The starting design is a 63-residue helical minibinder that rests two helices and their connecting loop against an SCF E3 ubiquitin ligase subunit from Alexandrium monilatum. Every structure and every judgement of binding here comes from computation, not experiment.

Target sequence: MAGSSASEDLVRLRSAEGEVFAVPRRAACMSTVVRGIVDGKGAVDEVPLPVGAALLSKVTEYCRHHDGMPPPEIRKPFQSPDLSKYGASEWDAAFAQAVHEQRLLHELTLAAHELGIGCLLDLLCSKTACLIQGKSMEEIRREFSIGADAATVECRMVSEG

Starting design: MFFSKKPETEEEVLFFIKGILTHYYIPVSQLAPKTQEAFDELVEEYPDYDKELTEEYRRQKSQ

Backbone model:
């Protein structure tokens, strides 16, 4: 019975900048890319990933929360901006909202695709759909503007315009 | 030159969003009219940015 609850089954994920995130193996293996690496090689201590540390931090936060147990598929958004009406948990909805507020939504969506984390990709695409439904281009640009203070649309080149 | 990426950066985000939505999640026919007009403007302004996504968007639009 000794050692049955040991937490030493960790995978060390290394960001493009070299920052290391230790996650339980089952959580890390929600990524098909990571799973392929750790299953296909012997004792692999670190898994280098072509994602930045900010994105990998969000990936590991998501995977740790779900602990290798993918949530149910989110139903296609149709009539409401409320992600929880599509079957997302309160945690998933808050996570996606925080990612969006940090202006990481599209980058994390790409990272989820590249890392093969289908449930995360489904969540982030559902969030994106909820955010743009019923909006004009100007409203979408405002919602997803990366650099309202650093970049301007063609017709506006002033910082306070 | 390539020094000012600001409009291209915004366009990259917008095309990424359009591509994900139209190829993986929401057919164009399910987008609200304002959102369809927004994507029409994007495609018309940058028709060569991502030809496959542009062709797929136009194909769905004509259905």
């Amino acid at each position: 019975m000794a050692g049955s609850s040991a937490s030493e089954d960790l995978v060390r994920l290394r960001s493009a900048e070299g920052e290391v995130f230790a996650v339980p193996r089952r959580a890390a293996c929600m990524s098909t890319v990571v799973r392929g690496i750790v299953d296909g090689k012997g004792a692999v201590d670190e898994v280098p990933l072509p994602v930045g540390a900010a994105l990998l931090s969000k990936v590991t936060e998501y995977c740790r929360h779900h602990d290798g147990m993918p949530p149910p598929e989110i139903r296609k958004p149709f009539q409401s901006p409320d992600l929880s009406k599509y079957g997302a948990s309160e945690w998933d909805a808050a996570f996606a909202q925080a990612v969006h507020e940090q202006r990481l939504l599209h980058e994390l969506t790409l990272a989820a695709h590249e890392l093969g984390i289908g449930c995360l990709l489904d969540l982030l695409c559902s969030k994106t759909a909820c955010l743009i439904q019923g909006k004009s281009m100007e409203e979408i640009r405002r919602e997803f503007s990366i650099g309202a203070d650093a970049a301007t649309v063609e017709c506006r080149m002033v910082s306070e315009g | 030159m390539f020094f000012s990426k600001k409009p291209e950066t915004e366009e990259e985000v917008l095309f990424f969003i359009k591509g994900i939505l139209t190829h993986y999640y929401i057919p164009v026919s399910q987008l609200a009219p304002k959102t369809q007009e927004a994507f029409d403007e994007l495609v018309e302004e940058y028709p060569d940015y991502d030809k496959e996504l542009t062709e797929e968007y136009r194909r769905q639009k004509s259905q």

The binder's first helix supplies a hydrophobic face. Val13 meets target Ile146, Leu14 meets Met137, and Phe16, Ile17, Ile20 and Leu21 cover a helical target surface that includes His106, Cys125, Ile132 and Phe144. From the second helix, Thr35 hydrogen-bonds to the target backbone, while Lys34, Ala38 and Phe39 lie along the stretch from target Ile132 to Met137. Each mutant is made from the running best, initially this design, and compared with it. All substitutions are in the binder.

The first mutant changes leucine 21 to asparagine, replacing a first-helix side chain that touches target Ala129 and Ile132. The substitution is predicted to be harmless, but brings no gain and is not kept. Asn21 retains only the Ile132 contact, and binder Phe16 loses target Thr109. A full leucine therefore seems dispensable here.

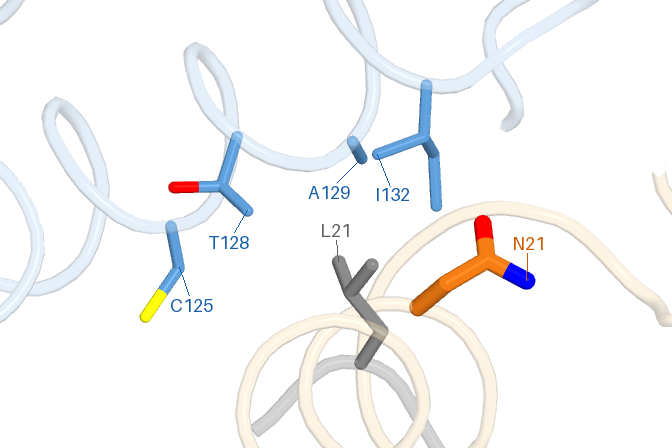
Leucine 21 to asparagine, with the old side chain gray, the new one orange, and target Cys125, Thr128, Ala129 and Ile132 blue. These views use one predicted model apiece and draw its polar contacts as dashes; the text goes by what most predictions agree on, which may be fewer bonds.

Leucine 14 to glutamine alters the first-helix residue lying against target Met137. This mutant ranks lower and cannot be placed reliably on the target. A polar amide is probably a poorer partner than leucine for the nonpolar methionine.

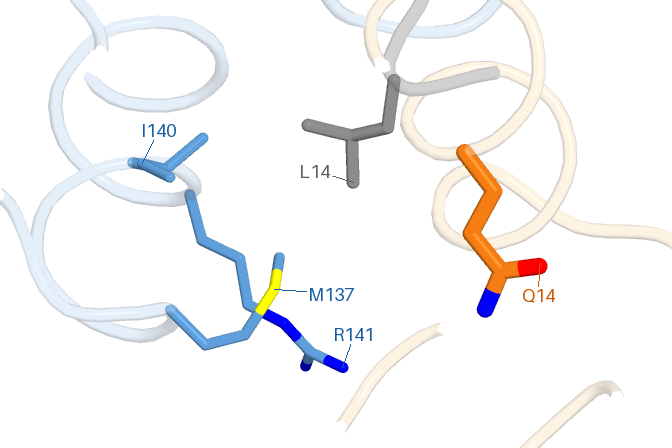
Leucine 14 to glutamine, beside target Met137, Ile140 and Arg141.

Leucine 21 to aspartate is paired with leucine 42 to glutamate. Leu21 contacts target Ala129 and Ile132, whereas Leu42, in the second helix, only grazes Met137. The pair is predicted to be harmful, and the binding geometry becomes uncertain. Either carboxylate could be costly near nonpolar surface, and their effects cannot be separated.

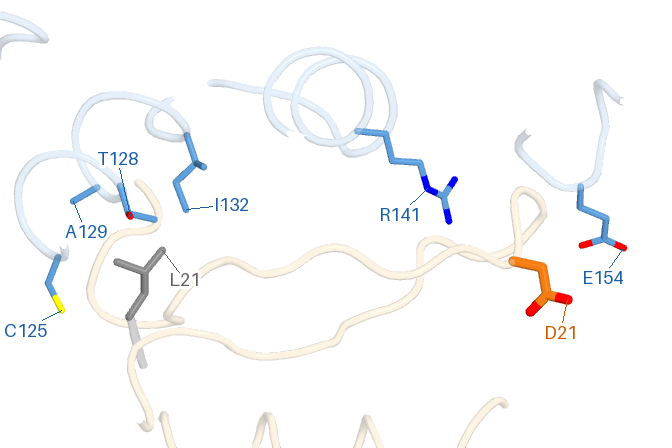
Leucine 21 to aspartate, overlaid on the earlier pose near target Cys125, Thr128, Ala129 and Ile132.

Glutamate 41 to valine affects a second-helix residue in marginal contact with target Met137. The result ranks lower, with no dependable placement. So slight a contact explains little, although β-branched valine may weaken the helix.

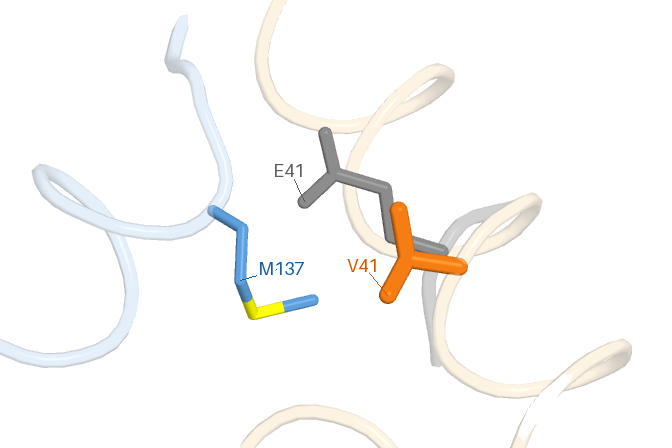
Glutamate 41 to valine, overlaid on the earlier pose beside target Met137.

In the third helix, threonine 54 to isoleucine changes a residue with no persistent target contact. It is predicted to be harmless, and the running best stays as it is. Ile54 does not engage the target either, which presumably explains the similar ranking.

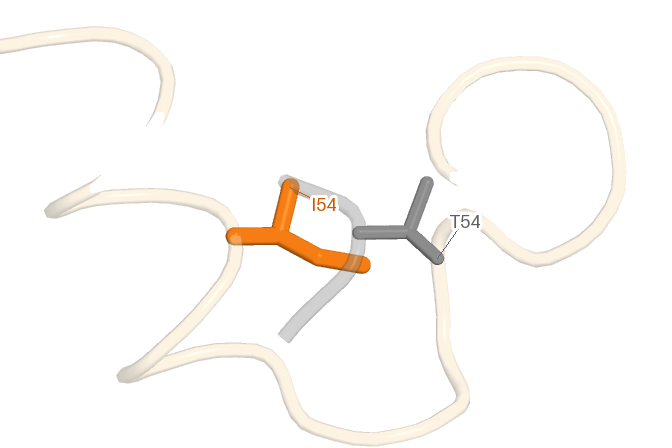
Threonine 54 to isoleucine, with no target residue close enough to draw.

Threonine 35 to valine comes with glutamate 45 to aspartate, both in the second helix. Thr35 hydrogen-bonds to the backbone of target Ile132, Gly134 and Lys135, and shares a main-chain bond with Lys135, while Glu45 has no regular target partner. The mutant ranks lower, and its position is unresolved. Valine mimics threonine's shape but lacks its hydroxyl, making lost hydrogen bonds the likely cause, though Asp45 may contribute.

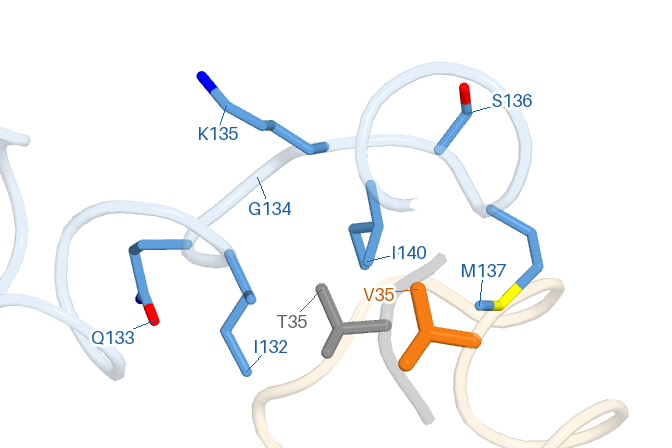
Threonine 35 to valine, alongside target Ile132 through Met137 and Ile140.

Phenylalanine 39 to histidine exchanges the second-helix ring that rests on target Ile132. This is predicted to be harmful and leaves no trustworthy arrangement of the two chains. The smaller, more polar imidazole probably covers the isoleucine less well.

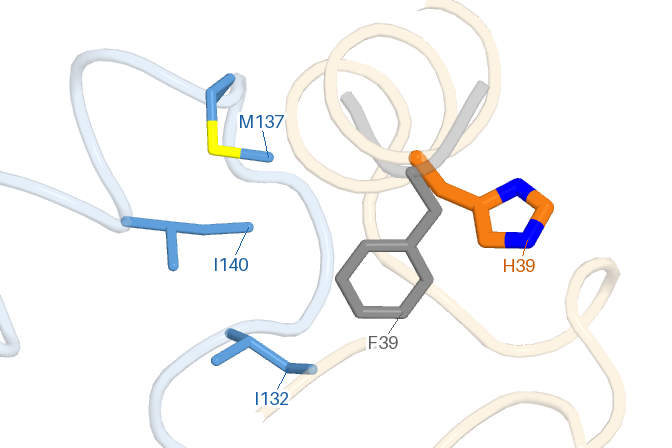
Phenylalanine 39 to histidine, superimposed on the earlier pose with target Ile132, Met137 and Ile140.

Glutamate 41 to arginine reverses the charge of a residue that brushes target Met137. It ranks lower, without a settled binding mode. Arginine suits helices, so helix weakening would not explain both substitutions here. Both remove a negative charge that may complement nearby target Arg141, although no salt bridge to it is seen.

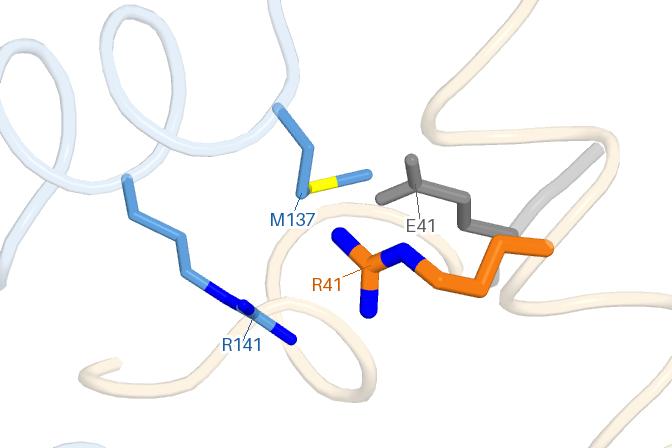
Glutamate 41 to arginine, overlaid on the earlier pose near target Met137 and Arg141.

Phenylalanine 16 to tyrosine adds a hydroxyl to the first-helix ring lying on target His106, Thr109 and Leu110. The addition is predicted to be harmful, and new contacts cannot be assigned with confidence. The site may offer the hydroxyl neither room nor a hydrogen-bond partner.

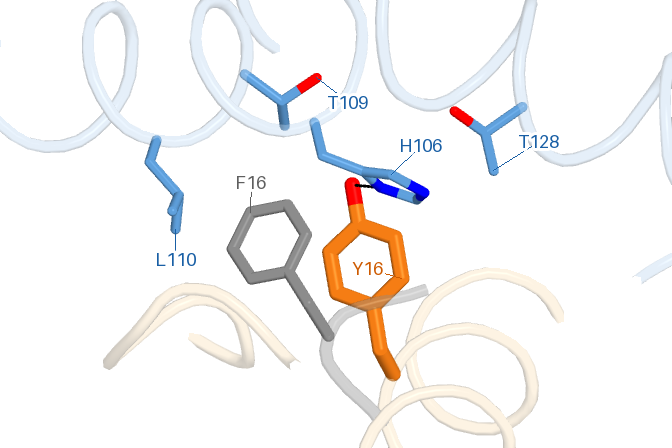
Phenylalanine 16 to tyrosine, among target His106, Thr109, Leu110 and Thr128.

Leucine 42 to lysine changes a residue at the fringe of target Met137. The mutant ranks lower, and its docking is uncertain. Together with the earlier mutant containing Glu42, this suggests that the position prefers a nonpolar side chain, perhaps to support the binder's own fold.

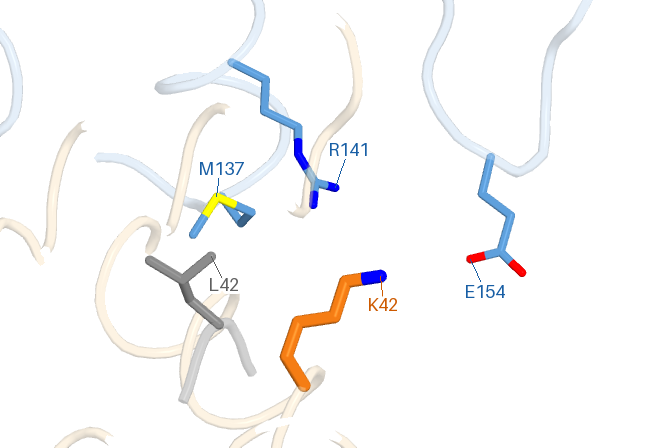
Leucine 42 to lysine, superimposed on the earlier pose with target Met137, Arg141 and Glu154.

Alanine 38 to lysine replaces a second-helix methyl group that meets target Ser136 and Met137. The change is predicted to be harmful, with no well-defined complex. The helix may approach the target too closely to admit a long, charged side chain.

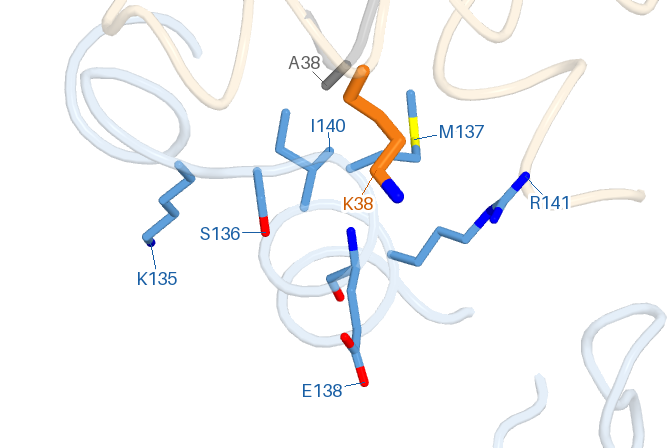
Alanine 38 to lysine, overlaid on the earlier pose near target Ser136, Met137 and Glu138.

Threonine 35 to aspartate alters, on its own, the residue bonded to the backbone of target Ile132, Gly134 and Lys135. It ranks lower and yields no reliable geometry. Charged aspartate cannot donate a side-chain hydrogen bond, so a missing donor would account for both this mutant and the one containing Val35.

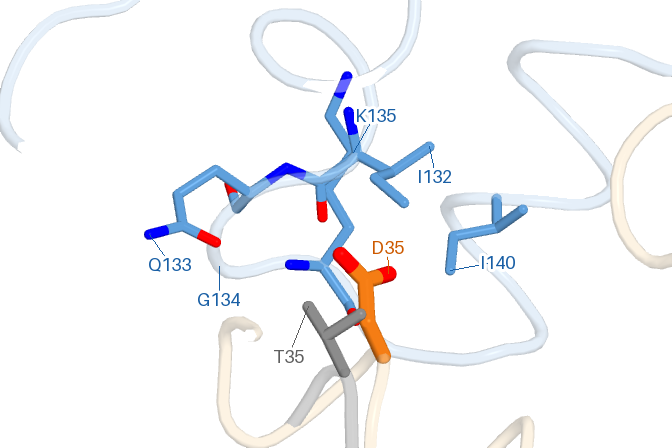
Threonine 35 to aspartate, laid over the earlier pose beside target Ile132, Gly134 and Lys135.

Isoleucine 17 to arginine changes the first-helix residue seated among target Thr128, Ile132 and Phe144. The substitution is predicted to be harmful, and the binder's placement is left in doubt. This largely nonpolar patch probably cannot accommodate a bulky, charged guanidinium group.

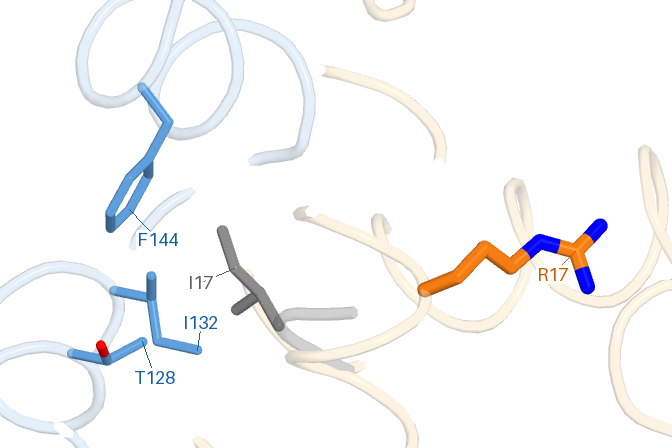
Isoleucine 17 to arginine, overlaid on the earlier pose among target Thr128, Ile132 and Phe144.

Alanine 38 to methionine lengthens the side chain facing target Ser136 and Met137. This mutant ranks lower and has no clear orientation on the target. Because methionine is uncharged, size is the more likely problem it shares with lysine.

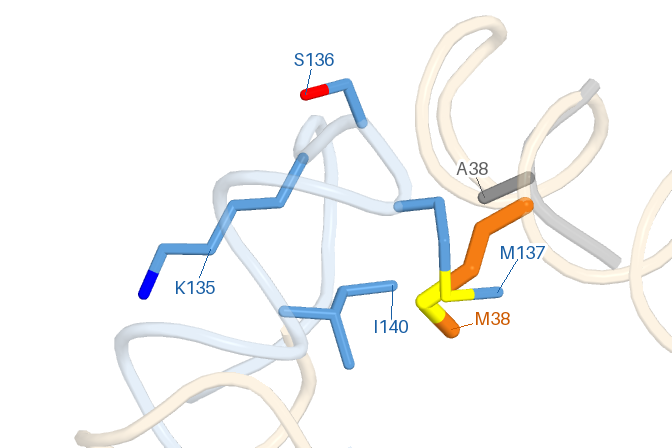
Alanine 38 to methionine, superimposed on the earlier pose with target Lys135, Ser136, Met137 and Ile140.

Valine 13 to glutamate is combined with threonine 22 to valine in the first helix. Val13 touches target Ile146, while Thr22 makes no lasting contact. The pair is predicted to be helpful and becomes the running best. Glu13 keeps the Ile146 contact and both leans on and hydrogen-bonds to target His106, whereas Val22 stays off the interface. Binder Glu10 gains target Gly147 and binder Ile17 gains His106, but binder Gln30 loses its backbone bond to target Gln133. The new hydrogen bond is a plausible reason for the gain, though neither substitution is tested alone.

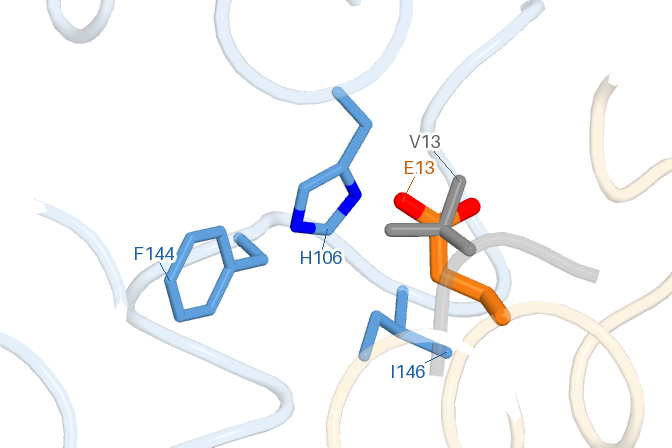
Valine 13 to glutamate, beside target His106, Phe144 and Ile146.

On this new background, alanine 38 to phenylalanine puts a ring where the methyl group meets target Ser136 and Met137. The mutant ranks far lower, and no credible placement emerges. All three replacements for Ala38 are larger, which points to crowding.

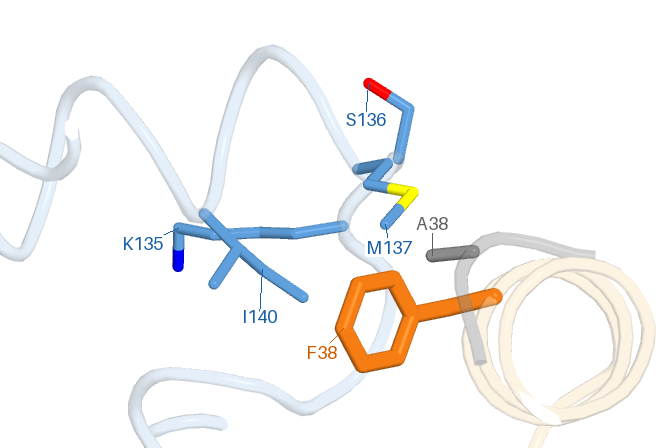
Alanine 38 to phenylalanine, near target Lys135, Ser136, Met137 and Ile140.

Tyrosine 24 to leucine changes a first-helix residue that only skims target His113 and Leu121. It ranks far higher and becomes the running best. Leu24 settles against target Lys76 and Cys125, and binder Leu14, His23 and Ile26 gain contacts with target Arg141, Cys125 and Lys76, respectively. Binder Tyr25 gives up its contact with Lys76 and its hydrogen bonds to target Asp122. The compact leucine may let this end of the helix fit more closely, outweighing those losses.

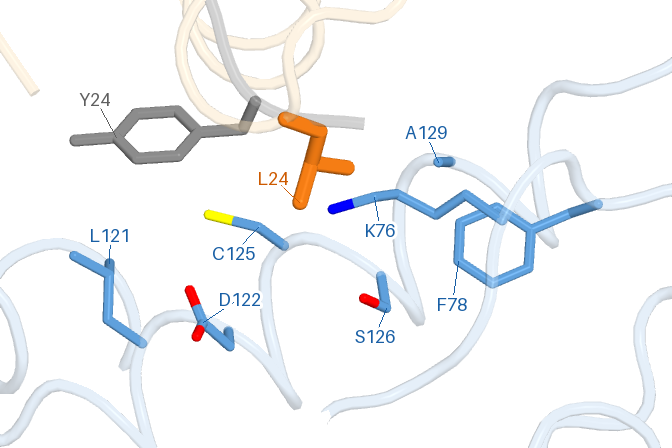
Tyrosine 24 to leucine, with target Lys76, Phe78, Leu121, Asp122 and Cys125.

The best design overall carries valine 13 to glutamate, threonine 22 to valine and tyrosine 24 to leucine. It ranks far higher than the start, and its interface is predicted with confidence.

Final design: MFFSKKPETEEEELFFIKGILVHLYIPVSQLAPKTQEAFDELVEEYPDYDKELTEEYRRQKSQ

In this model, binder Lys6, Glu10 and Lys34 form salt bridges with target Glu107, Arg141 and Glu139, respectively. Glu13 still lies against target Ile146, but its hydrogen bond to His106 is not among the final contacts, so the importance of that bond is uncertain.

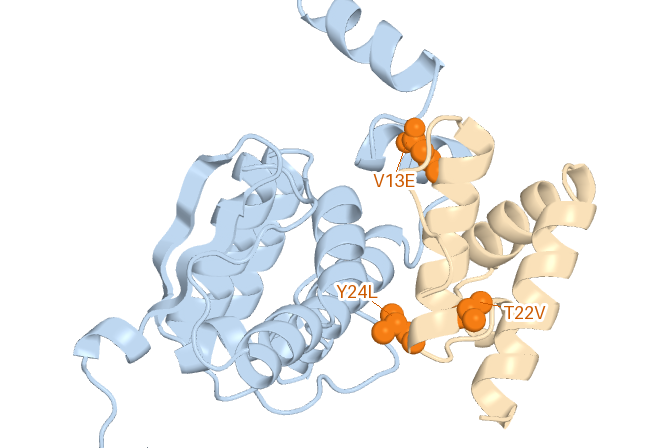
The final complex, with the target pale blue, the binder pale orange and side chains that differ from the start as orange spheres.

For this target, the predictions favor a largely nonpolar first-helix face: binder Leu14 on target Met137, Phe16 on His106, Thr109 and Leu110, Ile17 on Thr128, Ile132 and Phe144, and leucine rather than tyrosine at position 24, beside Lys76 and Cys125. In the second helix, they favor the Thr35 hydroxyl for bonding to the target backbone, a small alanine at 38 and phenylalanine at 39, with Glu41 and Leu42 retained despite their slight contacts. Binder Glu13 and Val22 are favored as a pair, while position 21 tolerates neutral asparagine and position 54 tolerates isoleucine. The predictions argue against added polarity at binder positions 14, 16 and 39, charge at 17 or 42, loss of the hydroxyl at 35 or the acid at 41, and bulk at 38.